Substitutions in a nanobody against a 2Fe-2S domain protein

The target is a 2Fe-2S iron-sulfur cluster binding domain-containing protein from a Deltaproteobacteria bacterium.

Target sequence: MPEVNPDAEFKVHLINEQEGIDLVITTFVGEPVLDAADRQGLALPYSCRNGGCTICAGKLLSGEAEMGDQYVLEPEQIAAGFRLLCCAWVTSDATIITHQNDAVS

Starting nanobody, numbered sequentially along the chain: QVQLQESGGGSVQAGGSLKLSCAASGRTISNYNMGWFRQAPGQDREFVATIYFFGRTAYADSVKGRFTISRDNAKNTGYLQMNSLKPEDTAVYYCAAGRHGRVKDENAYDYWGQGTQVTVSS

Predicted complex (target, then binder):
Amino acid sequence: MPEVNPDAEFKVHLINEQEGIDLVITTFVGEPVLDAADRQGLALPYSCRNGGCTICAGKLLSGEAEMGDQYVLEPEQIAAGFRLLCCAWVTSDATIITHQNDAVS
Amino acid sequence: QVQLQESGGGSVQAGGSLKLSCAASGRTISNYNMGWFRQAPGQDREFVATIYFFGRTAYADSVKGRFTISRDNAKNTGYLQMNSLKPEDTAVYYCAAGRHGRVKDENAYDYWGQGTQVTVSS
């Protein structure tokens, strides 16, 4: 079985000018961006938290991210950078625009 | 609102095997990391293994090569296969599920089972 370094950390730059967001959070391997933001004092939007809606959507501008089970983003939207932040974790340092529910549709 | 229930504990002789199960109810936890911790009498609870929501795994050094963690998201259940058991593995084993922090840290887990006893005699 391949092992992961569970002590790895990533820096995620969260931005959204309309919401007044411009800050860097620390994320850990396997930690969804939503959850990492929450524990660091930034409440990002969500509803289902299980990949069934786009309320938590963000857009990846740089870096890499994986998602768990999700049922609402099409391959083209994922290729454009959209991620459901409630079930996405980064695998590199990254920059993400938050509050992308309207943009993804 | 998630309840975790361990099963499969018991007594075995050294060298034996046991398979623990952790059934989740209340909500689907396929997007959670699932972990196992253990606590021997008089000791702090210690990390054993985690399986991430994306399927990869991490193990404590003391169990590598002997224990295998897995999950079946369709059954909302995690498993810990324990082989080549030693008396030092005797402990109450706890299943946990979470989305925060580092997976070896208890604070990464929001939900905990009640524990199942594993006893390994020489």

Every structure here is a computed model, and every verdict on binding is a prediction drawn from it rather than a measurement.

The first mutant makes two substitutions in the binder's CDR3, R99K and R102G. R99 forms a salt bridge with target D35 and a hydrogen bond to the backbone of C86, while R102 pairs with target E9 and lies against F28. The pair is predicted to impair binding, and the starting design remains the current lead. The mutant cannot be placed reliably on the target. Lysine offers fewer hydrogen bonds than arginine and glycine has no side chain, so either change could be responsible.

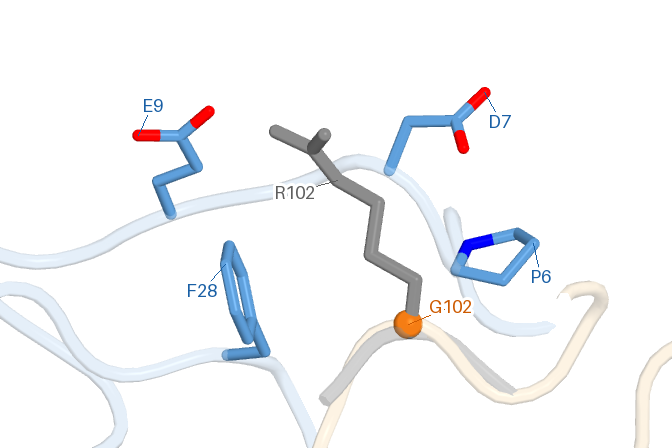
R102G overlaid on the earlier pose near target E9 and F28, with the old side chain gray, the new one orange and target residues blue. The close-ups each come from a single predicted structure, whose polar contacts are dashed; a bond that most other predictions lack is treated as absent in the text.

F54R changes a CDR2 phenylalanine that rests against target G30 and W89. The predicted effect is strongly negative, and no dependable binding position emerges. A long, positively charged side chain is probably a poor replacement for a ring beside tryptophan.

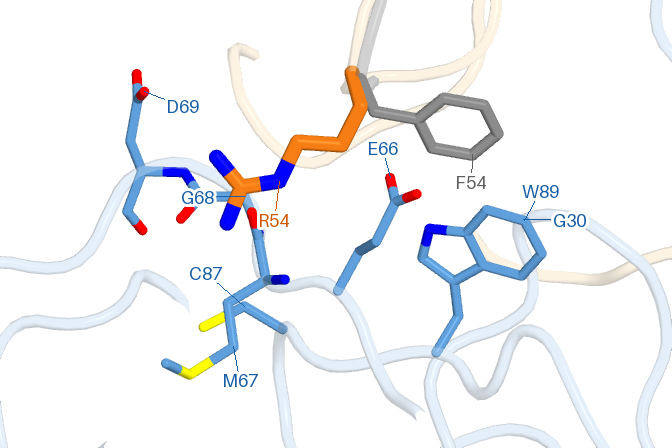
F54R overlaid on the earlier pose, with target G30, E66 and W89.

N33Y and R102F come next. In CDR1, N33 hydrogen-bonds to the backbone of target G30, and R102 contacts target E9 and F28. This mutant scores far below the current lead, with its placement uncertain. Tyrosine may be too bulky for the asparagine's site, and phenylalanine cannot form a salt bridge, but the two effects cannot be separated.

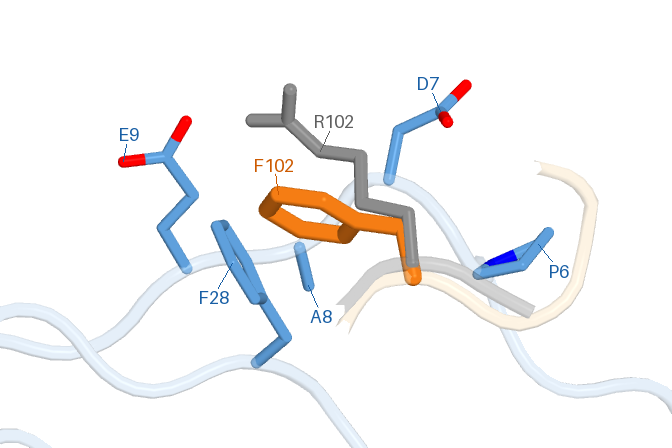
R102F overlaid on the earlier pose, with target E9 and F28.

Y52P is paired with R102T. The CDR2 tyrosine covers target V4, V29 and G30, while threonine replaces the arginine that reaches target E9 and F28. The result is a much poorer predicted binder, without a well-defined complex. Proline removes a broad ring and restricts the backbone, which could add to any cost of losing the arginine.

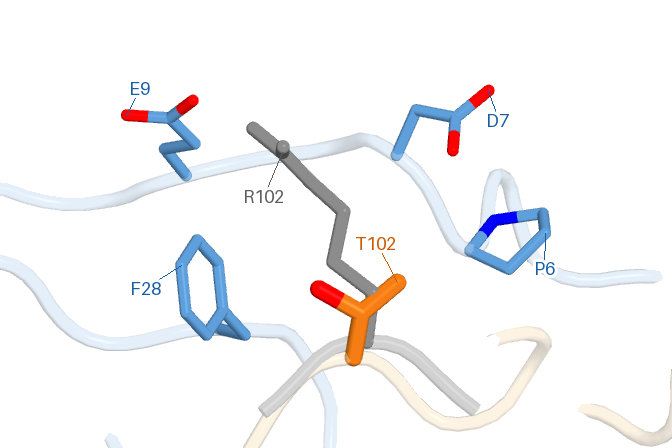
R102T overlaid on the earlier pose, with target E9 and F28.

F54W enlarges the ring beside target G30 and W89, and R102Q removes the charge facing target E9. Together they are predicted to impair binding severely, and the model finds no convincing arrangement. Every mutant lacking R102 has fared poorly, but each carries a second substitution, so the case for that arginine is circumstantial.

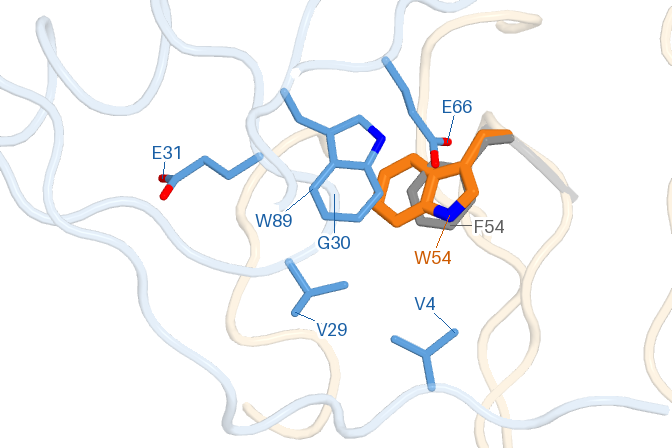
F54W overlaid on the earlier pose, with target V29, G30 and W89.

Y109M alters a CDR3 residue with no stable contact to the target. It scores below the current lead and leaves the binder's position in doubt. The contacts offer no explanation.

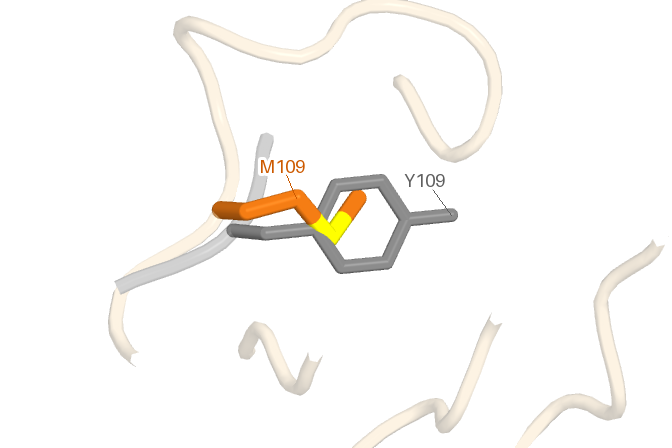
Y109M overlaid on the earlier pose, with no target residue close enough to draw.

N31D accompanies F54I. In CDR1, N31 only brushes target R49, N50 and nearby residues, while F54 sits against target G30 and W89. The predicted effect is negative, and the complex is poorly determined. Isoleucine is hydrophobic but lacks a flat face, which may matter, although the new charge at binder position 31 could also contribute.

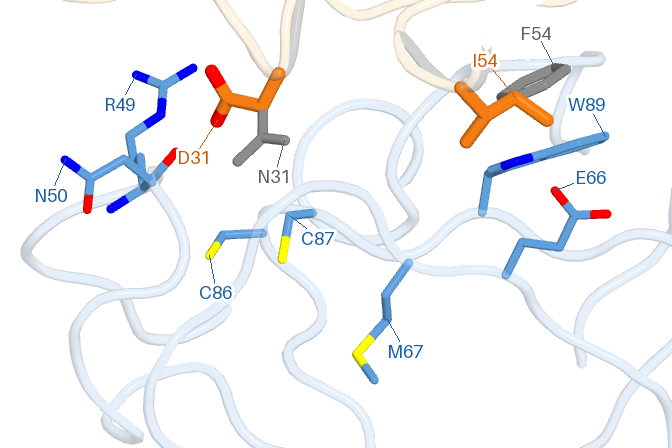
F54I and N31D overlaid on the earlier pose, with target R49, N50 and W89.

F54Y adds a hydroxyl to the ring beside target G30 and W89, while H100Y replaces a CDR3 histidine that grazes target E31 and D35. This is a poorer predicted binder, again with no reliable placement. The change at binder position 54 looks conservative, but its effect cannot be told from that of the larger ring at 100.

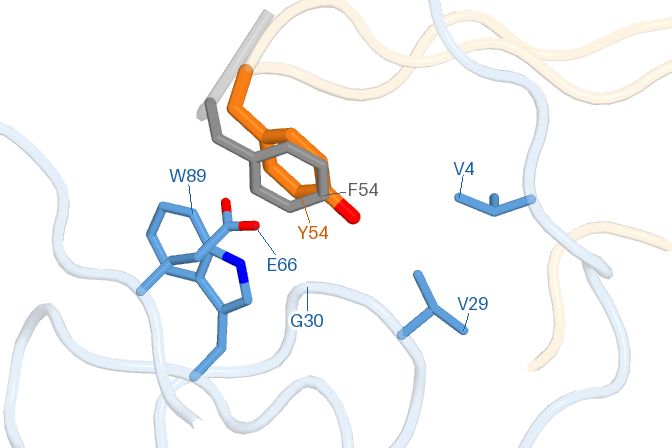
F54Y with target V29, G30 and W89.

The next mutant combines F54D with G101P. F54 contacts target G30 and W89, and the backbone of G101, in CDR3, hydrogen-bonds to target E31. Predicted binding is about unchanged, so the current lead stays. Binder D54 touches target W89 and hydrogen-bonds to it, P101 rests against target F28 and E31, and binder T57 gains a backbone hydrogen bond with target P2. Binder Y52 loses target G30. Gains and losses may cancel, but position 54 evidently need not be aromatic in every setting.

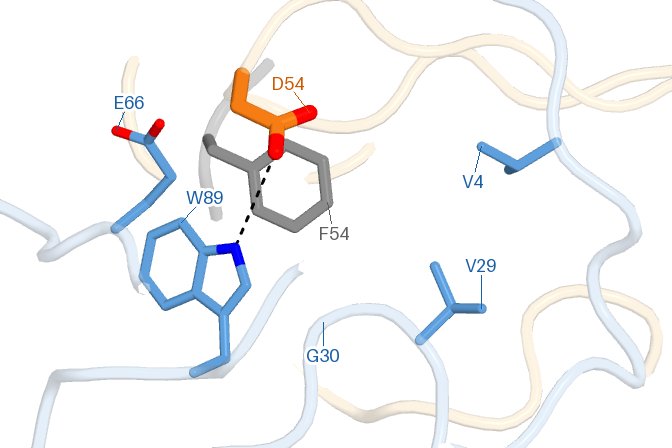
F54D with target V29, G30 and W89.

F54K, on its own, replaces the same ring beside target G30 and W89. It scores far below the current lead and yields no trustworthy complex. Like arginine, lysine suggests that a long cationic side chain does not suit this site, despite acidic target residues nearby.

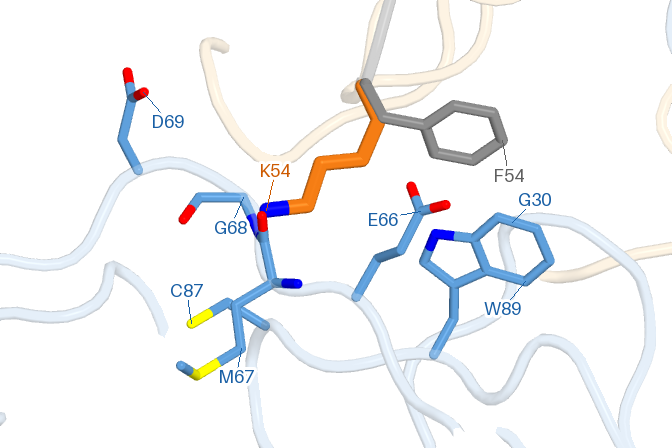
F54K overlaid on the earlier pose, with target G30, E66, D69 and W89.

R56G in CDR2 is combined with K104R in CDR3. R56 lies against target V4, and K104 against target P6. The pair is predicted to improve binding, and this mutant becomes the current lead. R104 keeps the P6 contact and adds a salt bridge with target D7. G56 only skims target P2 and V4, but binder F54 now reaches V4 and binder T57 gains a backbone hydrogen bond with P2. Removing a bulky side chain may let CDR2 settle against the target's N-terminal segment, though either substitution could supply the gain.

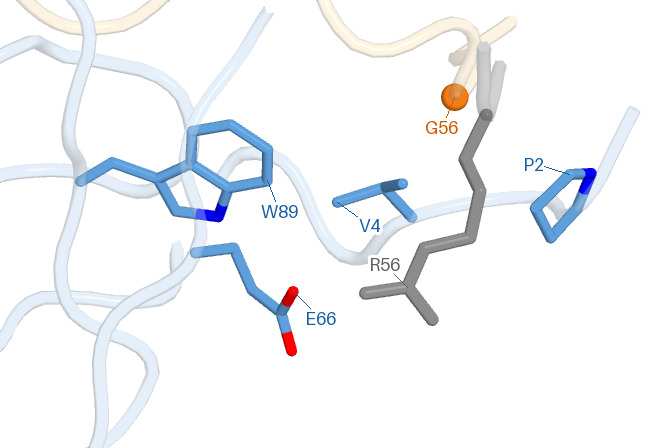
R56G with target P2, V4 and W89.

F53G and A58P both fall in CDR2, where F53 contacts target G30, G68 and W89 and A58 contacts target P6. The predicted effect is strongly negative, with no clear binding position. Glycine gives up an entire ring, and proline may distort the backbone beside binder T57, which hydrogen-bonds to the target.

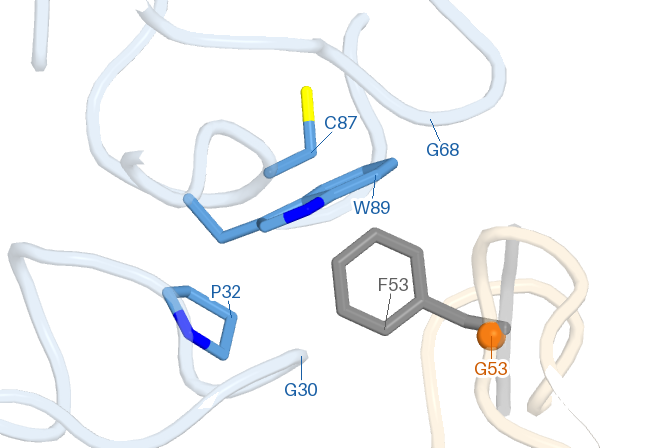
F53G overlaid on the earlier pose, with target G30, G68 and W89.

F54P replaces a ring that now touches target V4, G30 and W89. The mutant is a far poorer predicted binder, and its placement is unreliable. Proline probably both sacrifices contact area and constrains the CDR2 turn.

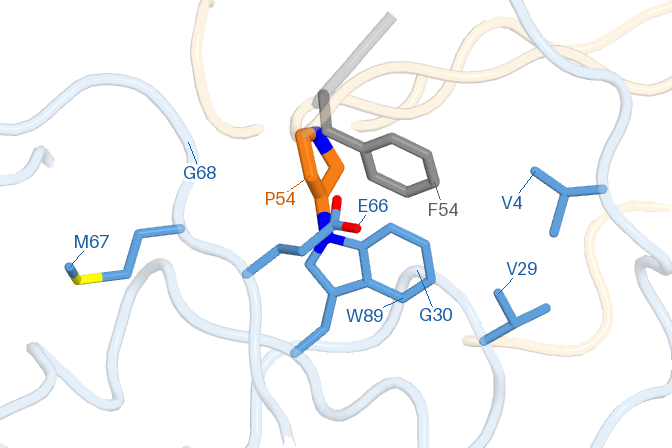
F54P with target V4, G30 and W89.

Y109M returns, this time alongside G56 and R104, with the binder's tyrosine still making no lasting target contact. Here it scores above the current lead and is carried forward. Methionine makes no stable contact either, so the interface does not explain the gain. The same substitution can have opposite predicted effects in different backgrounds.

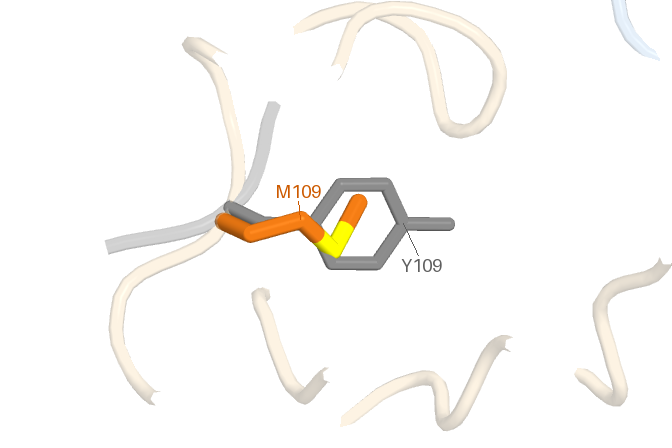
Y109M, with no target residue close enough to draw.

R104T replaces the binder arginine that touches target P6 and pairs with D7. The predicted effect is roughly neutral, and R104 is kept. Threonine retains P6 but loses the salt bridge, while binder Y52 and F54 lose target G30 and binder F53 loses target G68. The salt bridge thus appears dispensable, which hints that R56G mattered in the earlier pair.

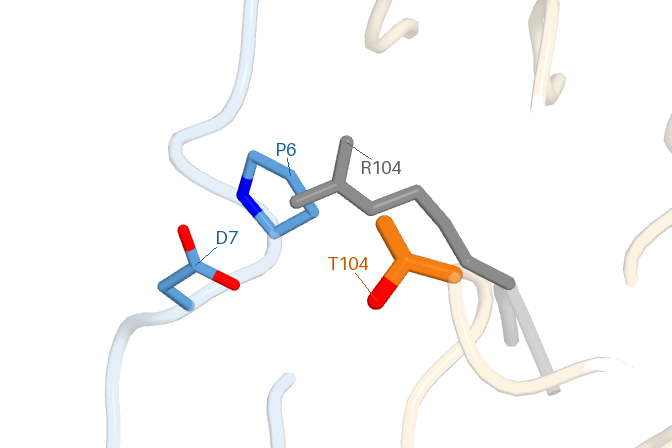
R104T with target P6 and D7.

Y52R changes the binder tyrosine lying across target V4, V29 and G30. It is predicted to impair binding greatly, and the model cannot settle on a complex. This patch is nonpolar, so a charged group here would likely shed water without gaining a partner.

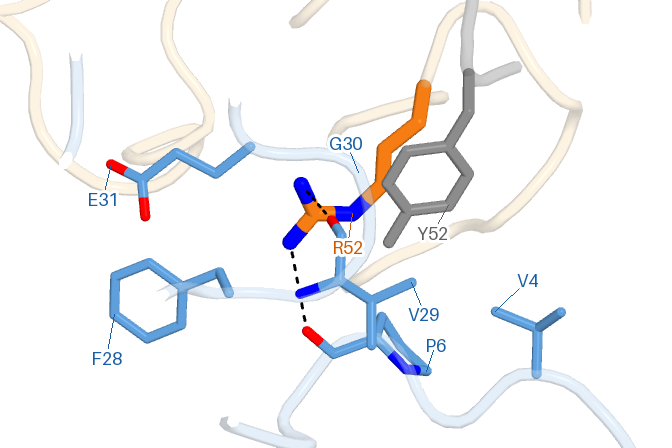
Y52R with target V4, V29 and G30.

G101P is now made alone, at the binder glycine whose backbone hydrogen-bonds to target E31. The predicted effect is positive, and the mutant becomes the current lead. Proline exchanges that bond for contact with target F28 and E31. Binder R99 loses its salt bridge with target D35, and binder Y52 and F53 lose target G30 and G68, respectively. The added nonpolar contact, perhaps with a stiffer CDR3, seems to outweigh these losses. F54D may have masked this benefit earlier, although the background also differed.

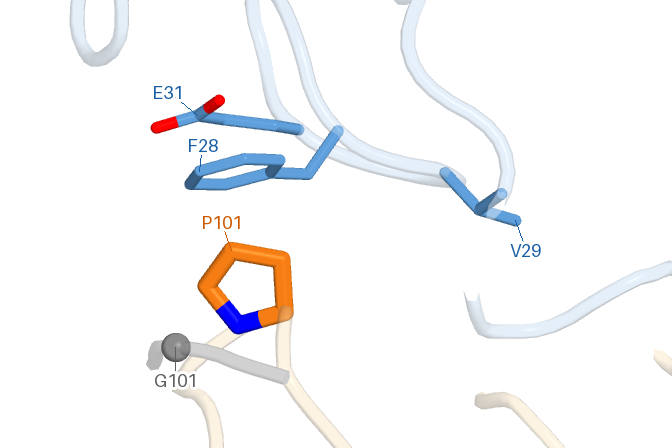
G101P with target F28, V29 and E31, the old binder overlaid on the new pose.

H100L and N107D change two CDR3 residues that hold no consistent target contact in the current lead. The mutant is a better predicted binder, and both substitutions are carried forward. Neither new residue engages the target steadily. An effect on loop shape or overall charge is possible, but the contacts do not account for the result.

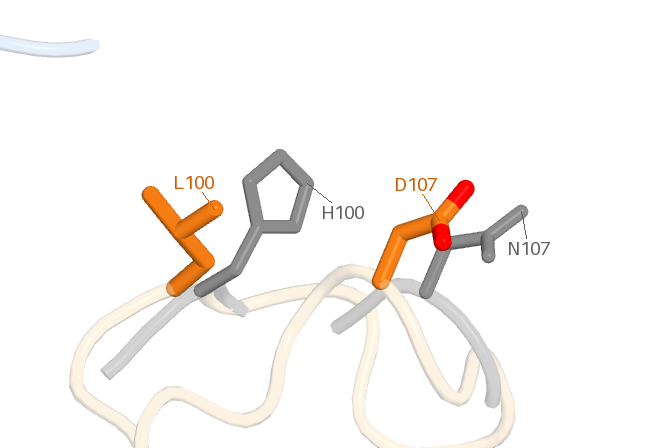
H100L and N107D, with no target residue close enough to draw.

G56L is paired with R104K. Binder G56 lightly touches target P2 and V4, and R104 contacts target P6 and D7, with a salt bridge to the latter. This mutant scores below the current lead and is set aside. Leucine lies against P2 and V4, lysine preserves the arginine's contacts, and binder Y59 gains target E3. However, binder F53 loses target G30, F54 loses target V29, and framework K64 loses its salt bridge with target E3. Since position 104 tolerates even threonine, the likelier cause is bulk at 56 displacing CDR2.

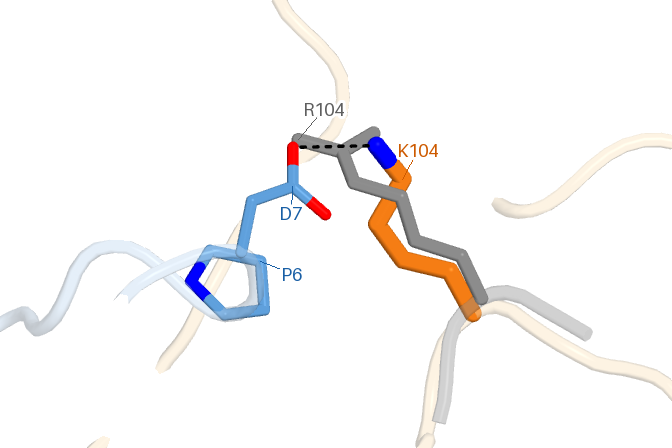
R104K with target P6 and D7.

The best design overall carries R56G, H100L, G101P, K104R, N107D and Y109M. It is a far better predicted binder than the start, and its interface is modeled with confidence.

Final sequence: QVQLQESGGGSVQAGGSLKLSCAASGRTISNYNMGWFRQAPGQDREFVATIYFFGGTAYADSVKGRFTISRDNAKNTGYLQMNSLKPEDTAVYYCAAGRLPRVRDEDAMDYWGQGTQVTVSS

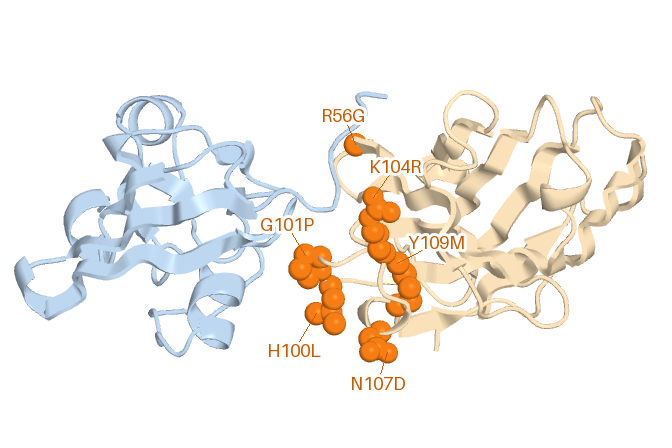
The final complex, with the target pale blue, the binder pale orange and side chains that differ from the start as orange spheres.

Against this target, the predictions favor an aromatic CDR2, with binder Y52 over target V4 and V29, and binder F53 and F54 against target G30 and W89. Beside these rings, binder T57 makes backbone hydrogen bonds with target P2 and V4, A58 meets target P6, and K64 pairs with target E3. Glycine appears to suit binder position 56, probably by leaving room for this close approach.

In CDR3, the predictions favor proline at 101 against target F28 and E31, with R102 also against F28, although that arginine is never tested alone. Binder R104 reaches target P6 and D7, but its charge seems optional. L100, D107 and M109 accompany predicted gains without steady target contacts, so they may not transfer to other designs. The changes to avoid are arginine at binder position 52, arginine, lysine or proline at 54 and, less certainly, loss of the ring at 53 or added bulk at 56.